Interviewer: The starting design is an 82-residue minibinder, and its target is a bacterial metallopeptidase of the M15 family.

The target sequence: MSRFLTPPSLAQLDGVHADLRRVVLRAAAQAAEAGTPFEVTEGRRSLARQRQLVRDGKSRTLQSRHLGGFAVDVVATDGGKPHHRAASYQAIARSFAAAAAAEGVRIRWGGHIKGLFDGRHFELDRVAYPDPTAARLQRRAPAAPADMPAGGPS

The starting binder sequence: MKITIVLEKEKPDSYTFKLTATFNGKTTTKSVQVPKDRMKRIAEGDPDALDKLKANLAMGLPPEASEADVDAAVAAAKAALQ

Predicted complex (target, then binder):
Amino acid sequence: MSRFLTPPSLAQLDGVHADLRRVVLRAAAQAAEAGTPFEVTEGRRSLARQRQLVRDGKSRTLQSRHLGGFAVDVVATDGGKPHHRAASYQAIARSFAAAAAAEGVRIRWGGHIKGLFDGRHFELDRVAYPDPTAARLQRRAPAAPADMPAGGPS
Amino acid sequence: MKITIVLEKEKPDSYTFKLTATFNGKTTTKSVQVPKDRMKRIAEGDPDALDKLKANLAMGLPPEASEADVDAAVAAAKAALQ
Repeated sequence: MSRFLTPPSLAQLDGVHADLRRVVLRAAAQAAEAGTPFEVTEGRRSLARQRQLVRDGKSRTLQSRHLGGFAVDVVATDGGKPHHRAASYQAIARSFAAAAAAEGVRIRWGGHIKGLFDGRHFELDRVAYPDPTAARLQRRAPAAPADMPAGGPS
Repeated sequence: MKITIVLEKEKPDSYTFKLTATFNGKTTTKSVQVPKDRMKRIAEGDPDALDKLKANLAMGLPPEASEADVDAAVAAAKAALQ
């Protein structure tokens, strides 16, 4: 078990795709060592919760990557409390990019996903990891390098 | 840190904000896209939408930007829409 994520964060990784779970655990260790720890606020999301988010106008889709365990949302922490310092979020994004590269896993950052624009969000690449229904009907796409904001937020 | 935000582009579903930050004599400029619904939900007091905006703006500011600077950027983004 990771010593860099709290039990609630580890619980959020239950049901997350194994490849993404490895990336998150490695990124958590790297981010903690860099002095920019984070916690996982959401991993796999139930369909019931996704439907509620759509009804509340908080989501436009019933096809969230969280449903299949292909996404996580994080927050930067300081003494266990969330914060939004720019250096911390930029460092966390770099930790995810490095972890994804080290694990050979393609991921996407939510800040660069058209229609999402969520800087807390990281997900498995849709070509390499298609949605579960589509995966049963399609050949698996080859793995590719992580598509992360290399060298910072620009 | 001095932060200026203007509305650079408006699409049917999103705003593009241009962030200009000056810190220690250096000026950086970055563009950040934000869904229009996110700004609406922030006006309605949705804390998740606010956290999403803060994370996006933080990625568009210099690494030296504090929480207070990110809060100022949120206020400046709201003002740019008025």

How does the binder sit?

Designer: The structures are predictions, and every change in binding comes from a computational model's assessment of them, not from measurement. The binder's second helix forms the core of the interface, with A55 and M59 against the target's Y89, and M59 also reaching W109. Binder residues R38 and N56 hydrogen-bond to the backbone of the target loop around F117. The binder's next loop and third helix follow the target from H83 to Q90, and acidic binder side chains pair with the target's R60, R85 and R120.

Interviewer: What does V70I do, in the binder's third helix?

Designer: The predicted effect is strongly negative. V70 rests against the target's H84, and with isoleucine the model finds no reliable placement for the binder. Isoleucine is only one carbon larger, so I infer there is little spare room. The starting design remains the running best.

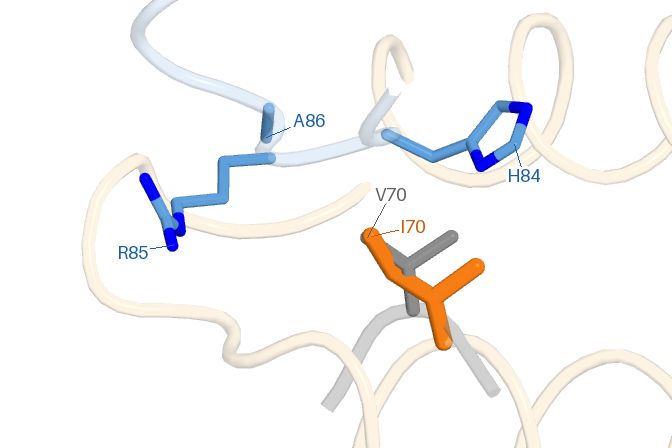
V70I near the target's H84, R85 and A86, with the old side chain in gray, the new one in orange and target residues in blue. Here and below, any dashes link polar atoms that lie close in one sampled model; the text goes by what most predictions agree on, which may be fewer bonds.

Interviewer: And P63M, in the loop after the second helix?

Designer: That variant underperforms badly in silico. P63 lies against the target's A87, and their backbones share a hydrogen bond. With methionine, the predicted complex is uncertain. Proline's ring restricts the backbone, which may hold this loop in shape for that pairing.

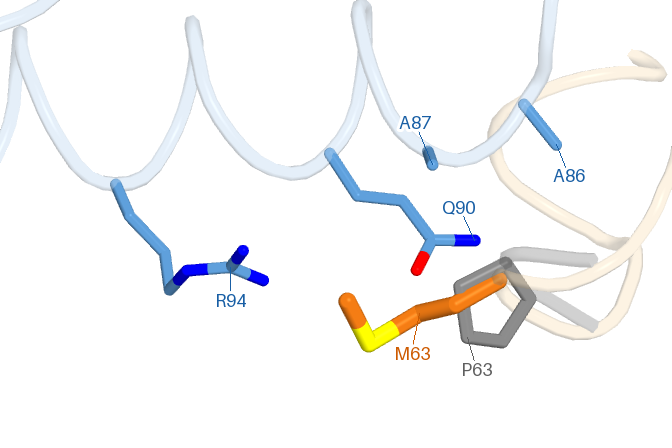
P63M with the target's A86, A87, Q90 and R94.

Interviewer: What about K54E, in the second helix?

Designer: Its predicted effect is large and negative. K54 leans on the target's H84, while the glutamate variant has no dependable binding arrangement. The edit shortens the side chain and reverses its charge, and either could matter.

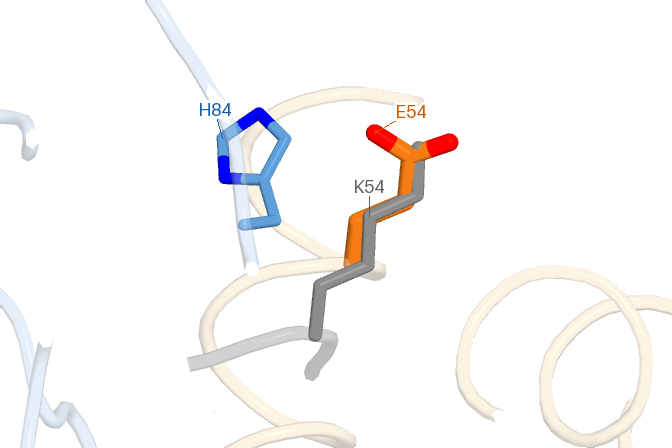
K54E beside the target's H84.

Interviewer: And K54R at the same position?

Designer: The predicted effect is neutral. Arginine lies against the target's H84 as lysine does. Together, the two variants suggest that a long, positive side chain suits this spot. The running best keeps its lysine.

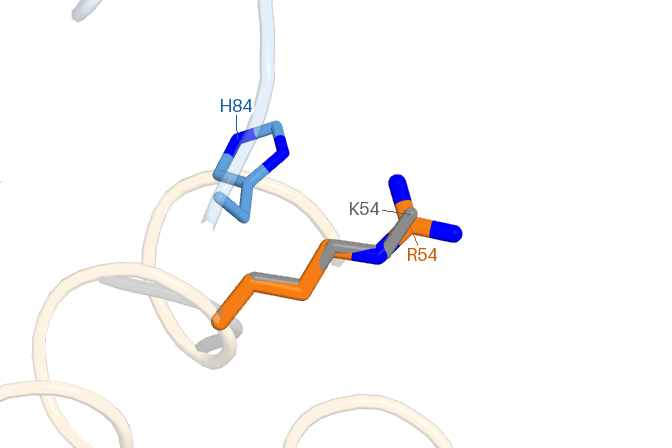
K54R next to the target's H84.

Interviewer: How does the loop edit P62R fare?

Designer: It outperforms the starting design by a wide margin in silico, and becomes the running best. Both proline and arginine only graze the target's A86 and Q90, and the binder's E67 loses its contact with the target's H84, so the contacts don't explain the gain. An effect on the loop's shape is possible.

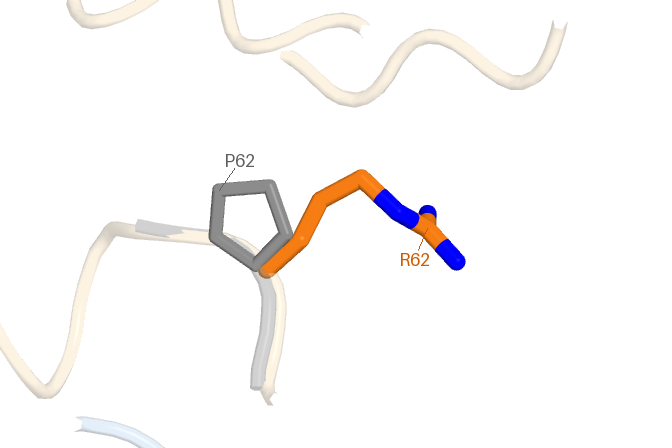
P62R, with no target residue near enough to be drawn.

Interviewer: What happens with R62F on that new background?

Designer: The predicted effect is sharply negative. Arginine's faint contact with the target's A86 and Q90 gives way to a complex the model cannot place with confidence. The position may be largely exposed to water, which would suit a charged group better than an aromatic ring. R62 stays.

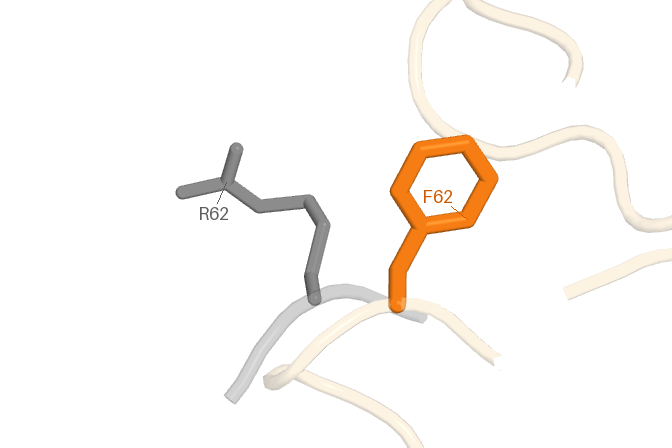
R62F, with no target residue within drawing range.

Interviewer: What does K52R do in the second helix?

Designer: Here the predicted effect is positive, and the edit joins P62R in the running best. Lysine touches the target's D118, R120 and S154 without forming a salt bridge. Arginine gives up S154, keeps the other contacts and forms salt bridges with the target's D73 and D118. Its broad guanidinium group can engage both carboxylates, which probably outweighs the like charge of R120, still close by.

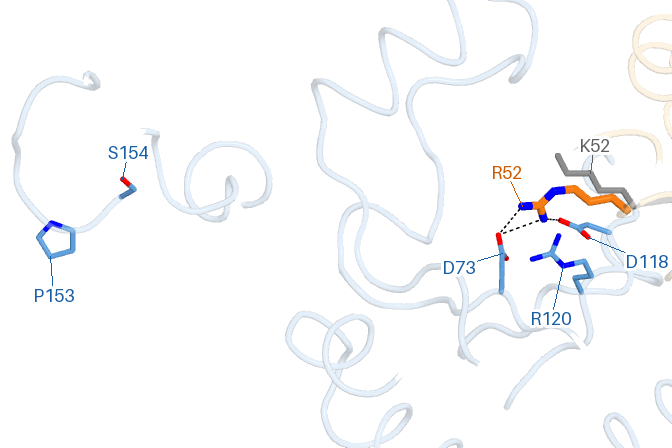
K52R among the target's D73, D118, R120, P153 and S154.

Interviewer: And D13E, in a loop near the binder's N-terminus?

Designer: In silico, it performs about level with the running best. Aspartate and glutamate both form a salt bridge with the target's R60, so this pairing seems to tolerate either length. D13 is retained.

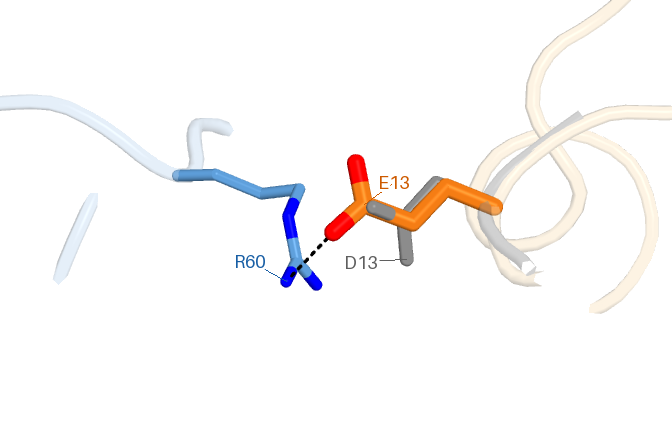
D13E with the target's R60.

Interviewer: What about L61R, just after the second helix?

Designer: It underperforms severely in silico. L61 hydrogen-bonds through its backbone to the target's Q90, and the arginine variant yields no trustworthy complex. Since that bond doesn't involve the side chain, I suspect leucine helps seat the loop against the binder's own body, a job a charged residue would do poorly.

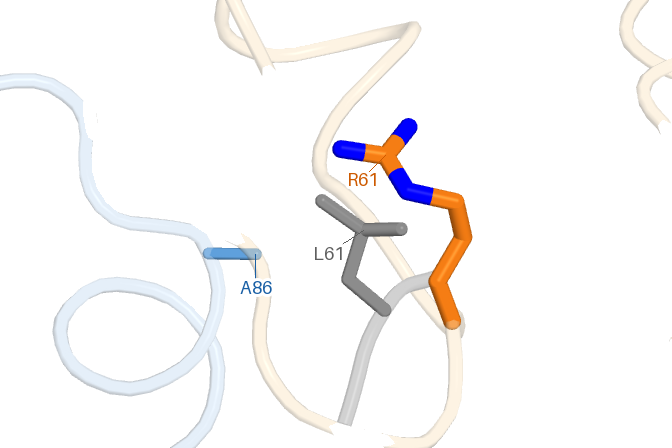
L61R near the target's A86.

Interviewer: How does Q33L do, in the third strand?

Designer: The predicted effect is heavily negative. Glutamine rests on the target's F117, whereas leucine hardly reaches it. The binder's R41 gains a hydrogen bond to the backbone of the target's D56, but three contacts disappear: binder S14 with F117, binder A58 with Y89, and the salt bridge from binder D37 to R60. That spread suggests the whole binder shifts.

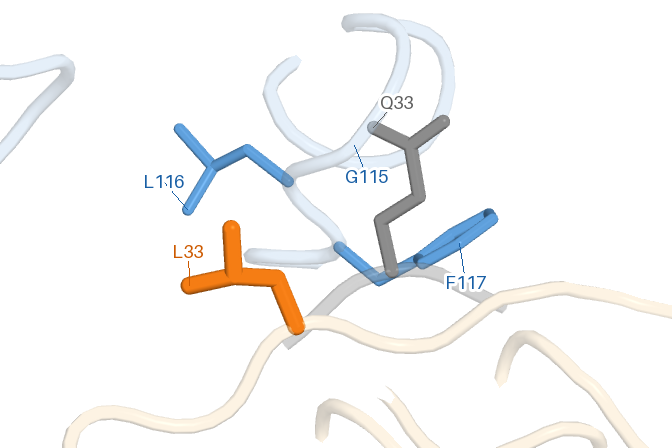
Q33L alongside the target's G115, L116 and F117.

Interviewer: And E67D, in the third helix?

Designer: This variant outperforms the running best in silico. Aspartate preserves glutamate's contact with the target's H83 and its salt bridge with R85, and adds a hydrogen bond to the backbone of H84. The shorter side chain appears to put the carboxylate where it can serve both partners. The running best now carries P62R, K52R and E67D.

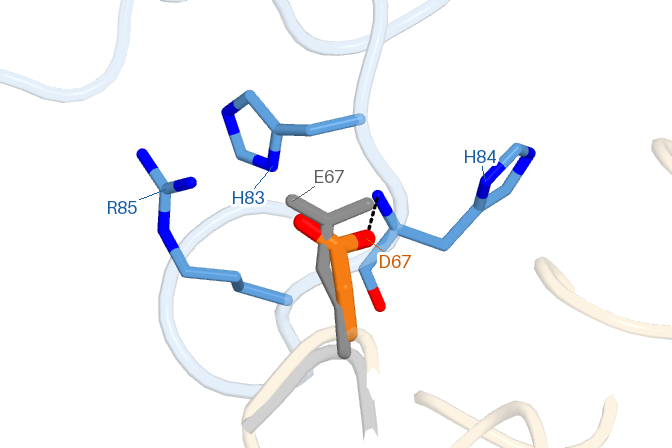
E67D with the target's H83, H84 and R85.

Interviewer: Returning to the third strand, what does Q33V do?

Designer: The predicted effect is negligible. Valine lies against the target's F117 as glutamine does, so that contact apparently doesn't need an amide. Valine also generally suits strands. Q33 stays in the running best.

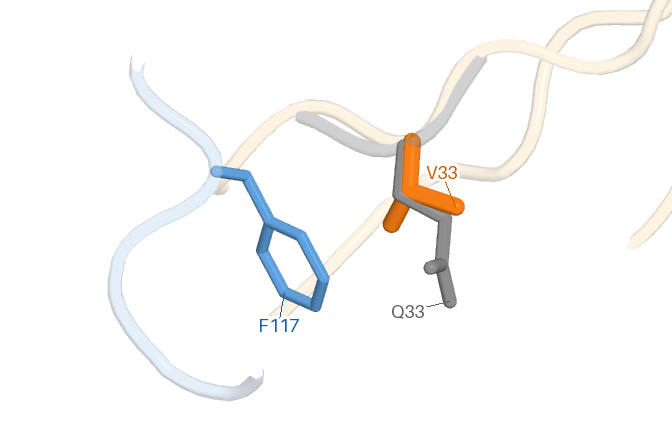
Q33V beside the target's F117.

Interviewer: What about P63L?

Designer: It underperforms by a long way in silico. Proline's contact and backbone pairing with the target's A87 are replaced by an uncertain complex, as with methionine. Neither hydrophobic substitute stands in for it, which supports the idea that the ring's shape and rigidity matter.

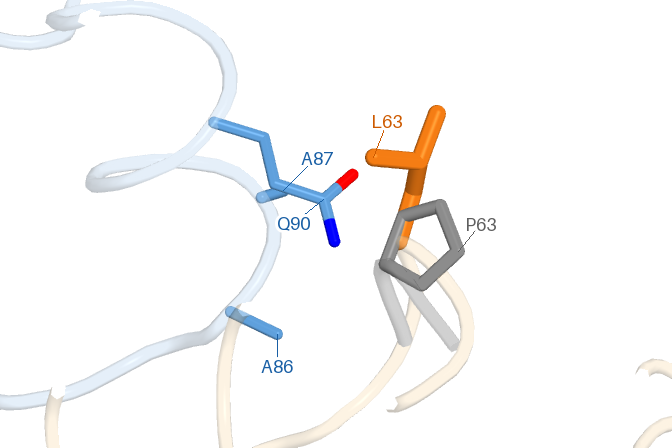
P63L with the target's A86, A87 and Q90.

Interviewer: And Q33M?

Designer: A large negative effect is predicted. Methionine still lies against the target's F117, although the hydrogen bond from the binder's D51 backbone to the target's H84 is lost. These contacts offer little explanation for so large a drop. With valine tolerated and leucine not, the position may disfavor longer hydrophobic side chains.

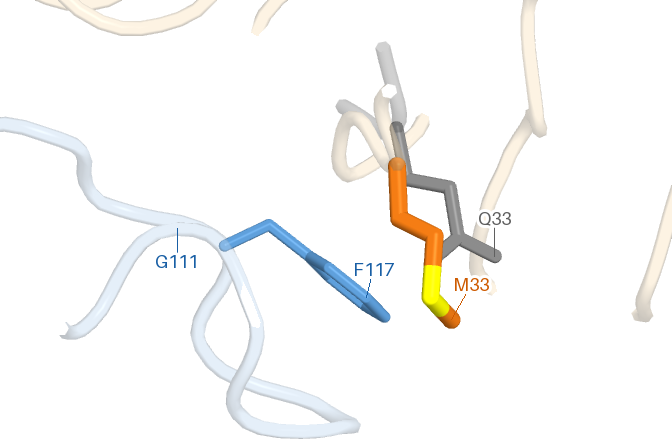
Q33M near the target's G111 and F117.

Interviewer: How does R38K fare, in the first helix?

Designer: The variant underperforms dramatically in silico. Lysine keeps arginine's hydrogen bonds to the backbone of the target's L116 and F117, and binder D67 gains one to the backbone of the target's R85. However, binder S14 leaves F117, binder N56 loses its bond to the G119 backbone, and binder D51 loses its bond to H84. Arginine's flat, wider head may set a geometry those contacts depend on.

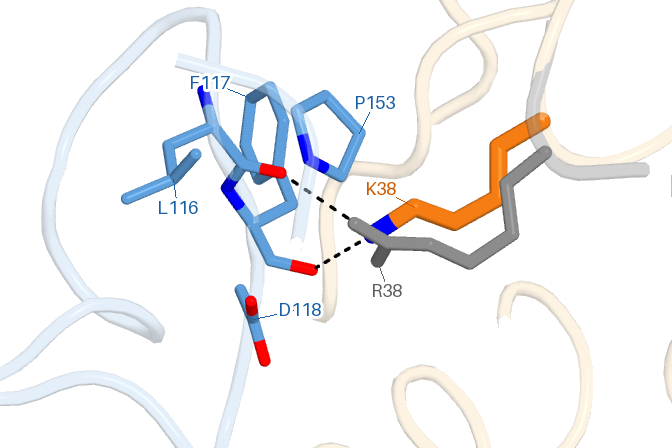
R38K with the target's L116, F117, D118 and P153.

Interviewer: What does L61I do?

Designer: Its predicted effect is negative, though less so than arginine's. The backbone hydrogen bond to the target's Q90 survives, so the contacts don't account for the decline. Isoleucine stays hydrophobic but branches closer to the backbone, and may fit the loop less well. L61 stays.

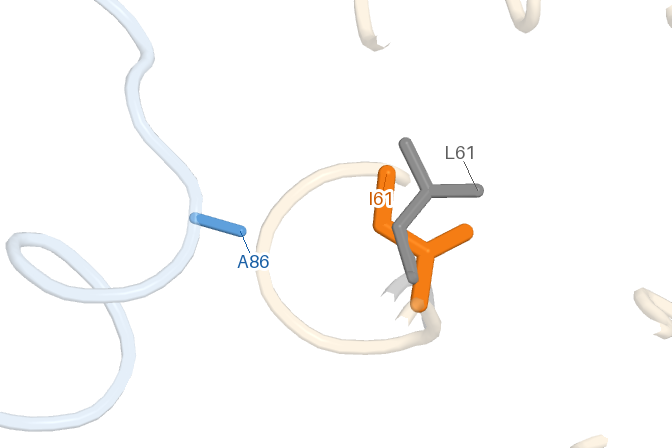
L61I close to the target's A86.

Interviewer: And S14H, in the second strand?

Designer: The predicted effect is about nil, so serine stays. Both side chains touch the target's F117. The variant loses binder D13's salt bridge with the target's R60 and binder D51's bond to H84, which suggests that neither is indispensable, or that histidine compensates.

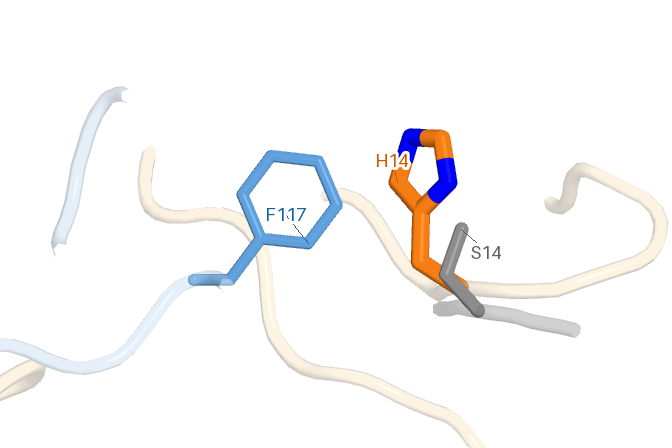
S14H next to the target's F117.

Interviewer: Which design comes out best overall?

Designer: The one carrying K52R, P62R and E67D. It greatly outperforms the starting design in silico, and its interface is predicted with confidence.

Its sequence: MKITIVLEKEKPDSYTFKLTATFNGKTTTKSVQVPKDRMKRIAEGDPDALDRLKANLAMGLRPEASDADVDAAVAAAKAALQ

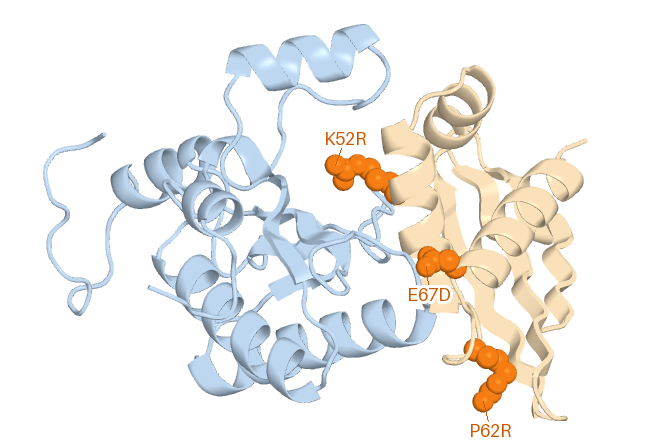
The whole final complex, with the target in pale blue, the binder in pale orange and the side chains that differ from the start as orange spheres.

Interviewer: So what does this target want from a binder?

Designer: The predictions favor charged side chains of the right shape: arginine at binder position 52 for the target's D73 and D118, aspartate at 67 for R85 and the H84 backbone, and arginine at 38 for the L116 and F117 backbone. Against the target's H84, they favor lysine or arginine at 54 and valine at 70. The binder's loop does best with leucine at 61, arginine at 62 and proline at 63.

The target's F117 accepts glutamine or valine at 33 and serine or histidine at 14, and its R60 pairs with either acid at 13. Binder residues A55, N56, A58 and M59 form central contacts, but no variant tests them.

The predictions disfavor glutamate at 54, phenylalanine at 62, arginine at 61, and leucine or methionine at 33 or 63. Even conservative edits need caution, since V70I, R38K and L61I all weaken predicted binding.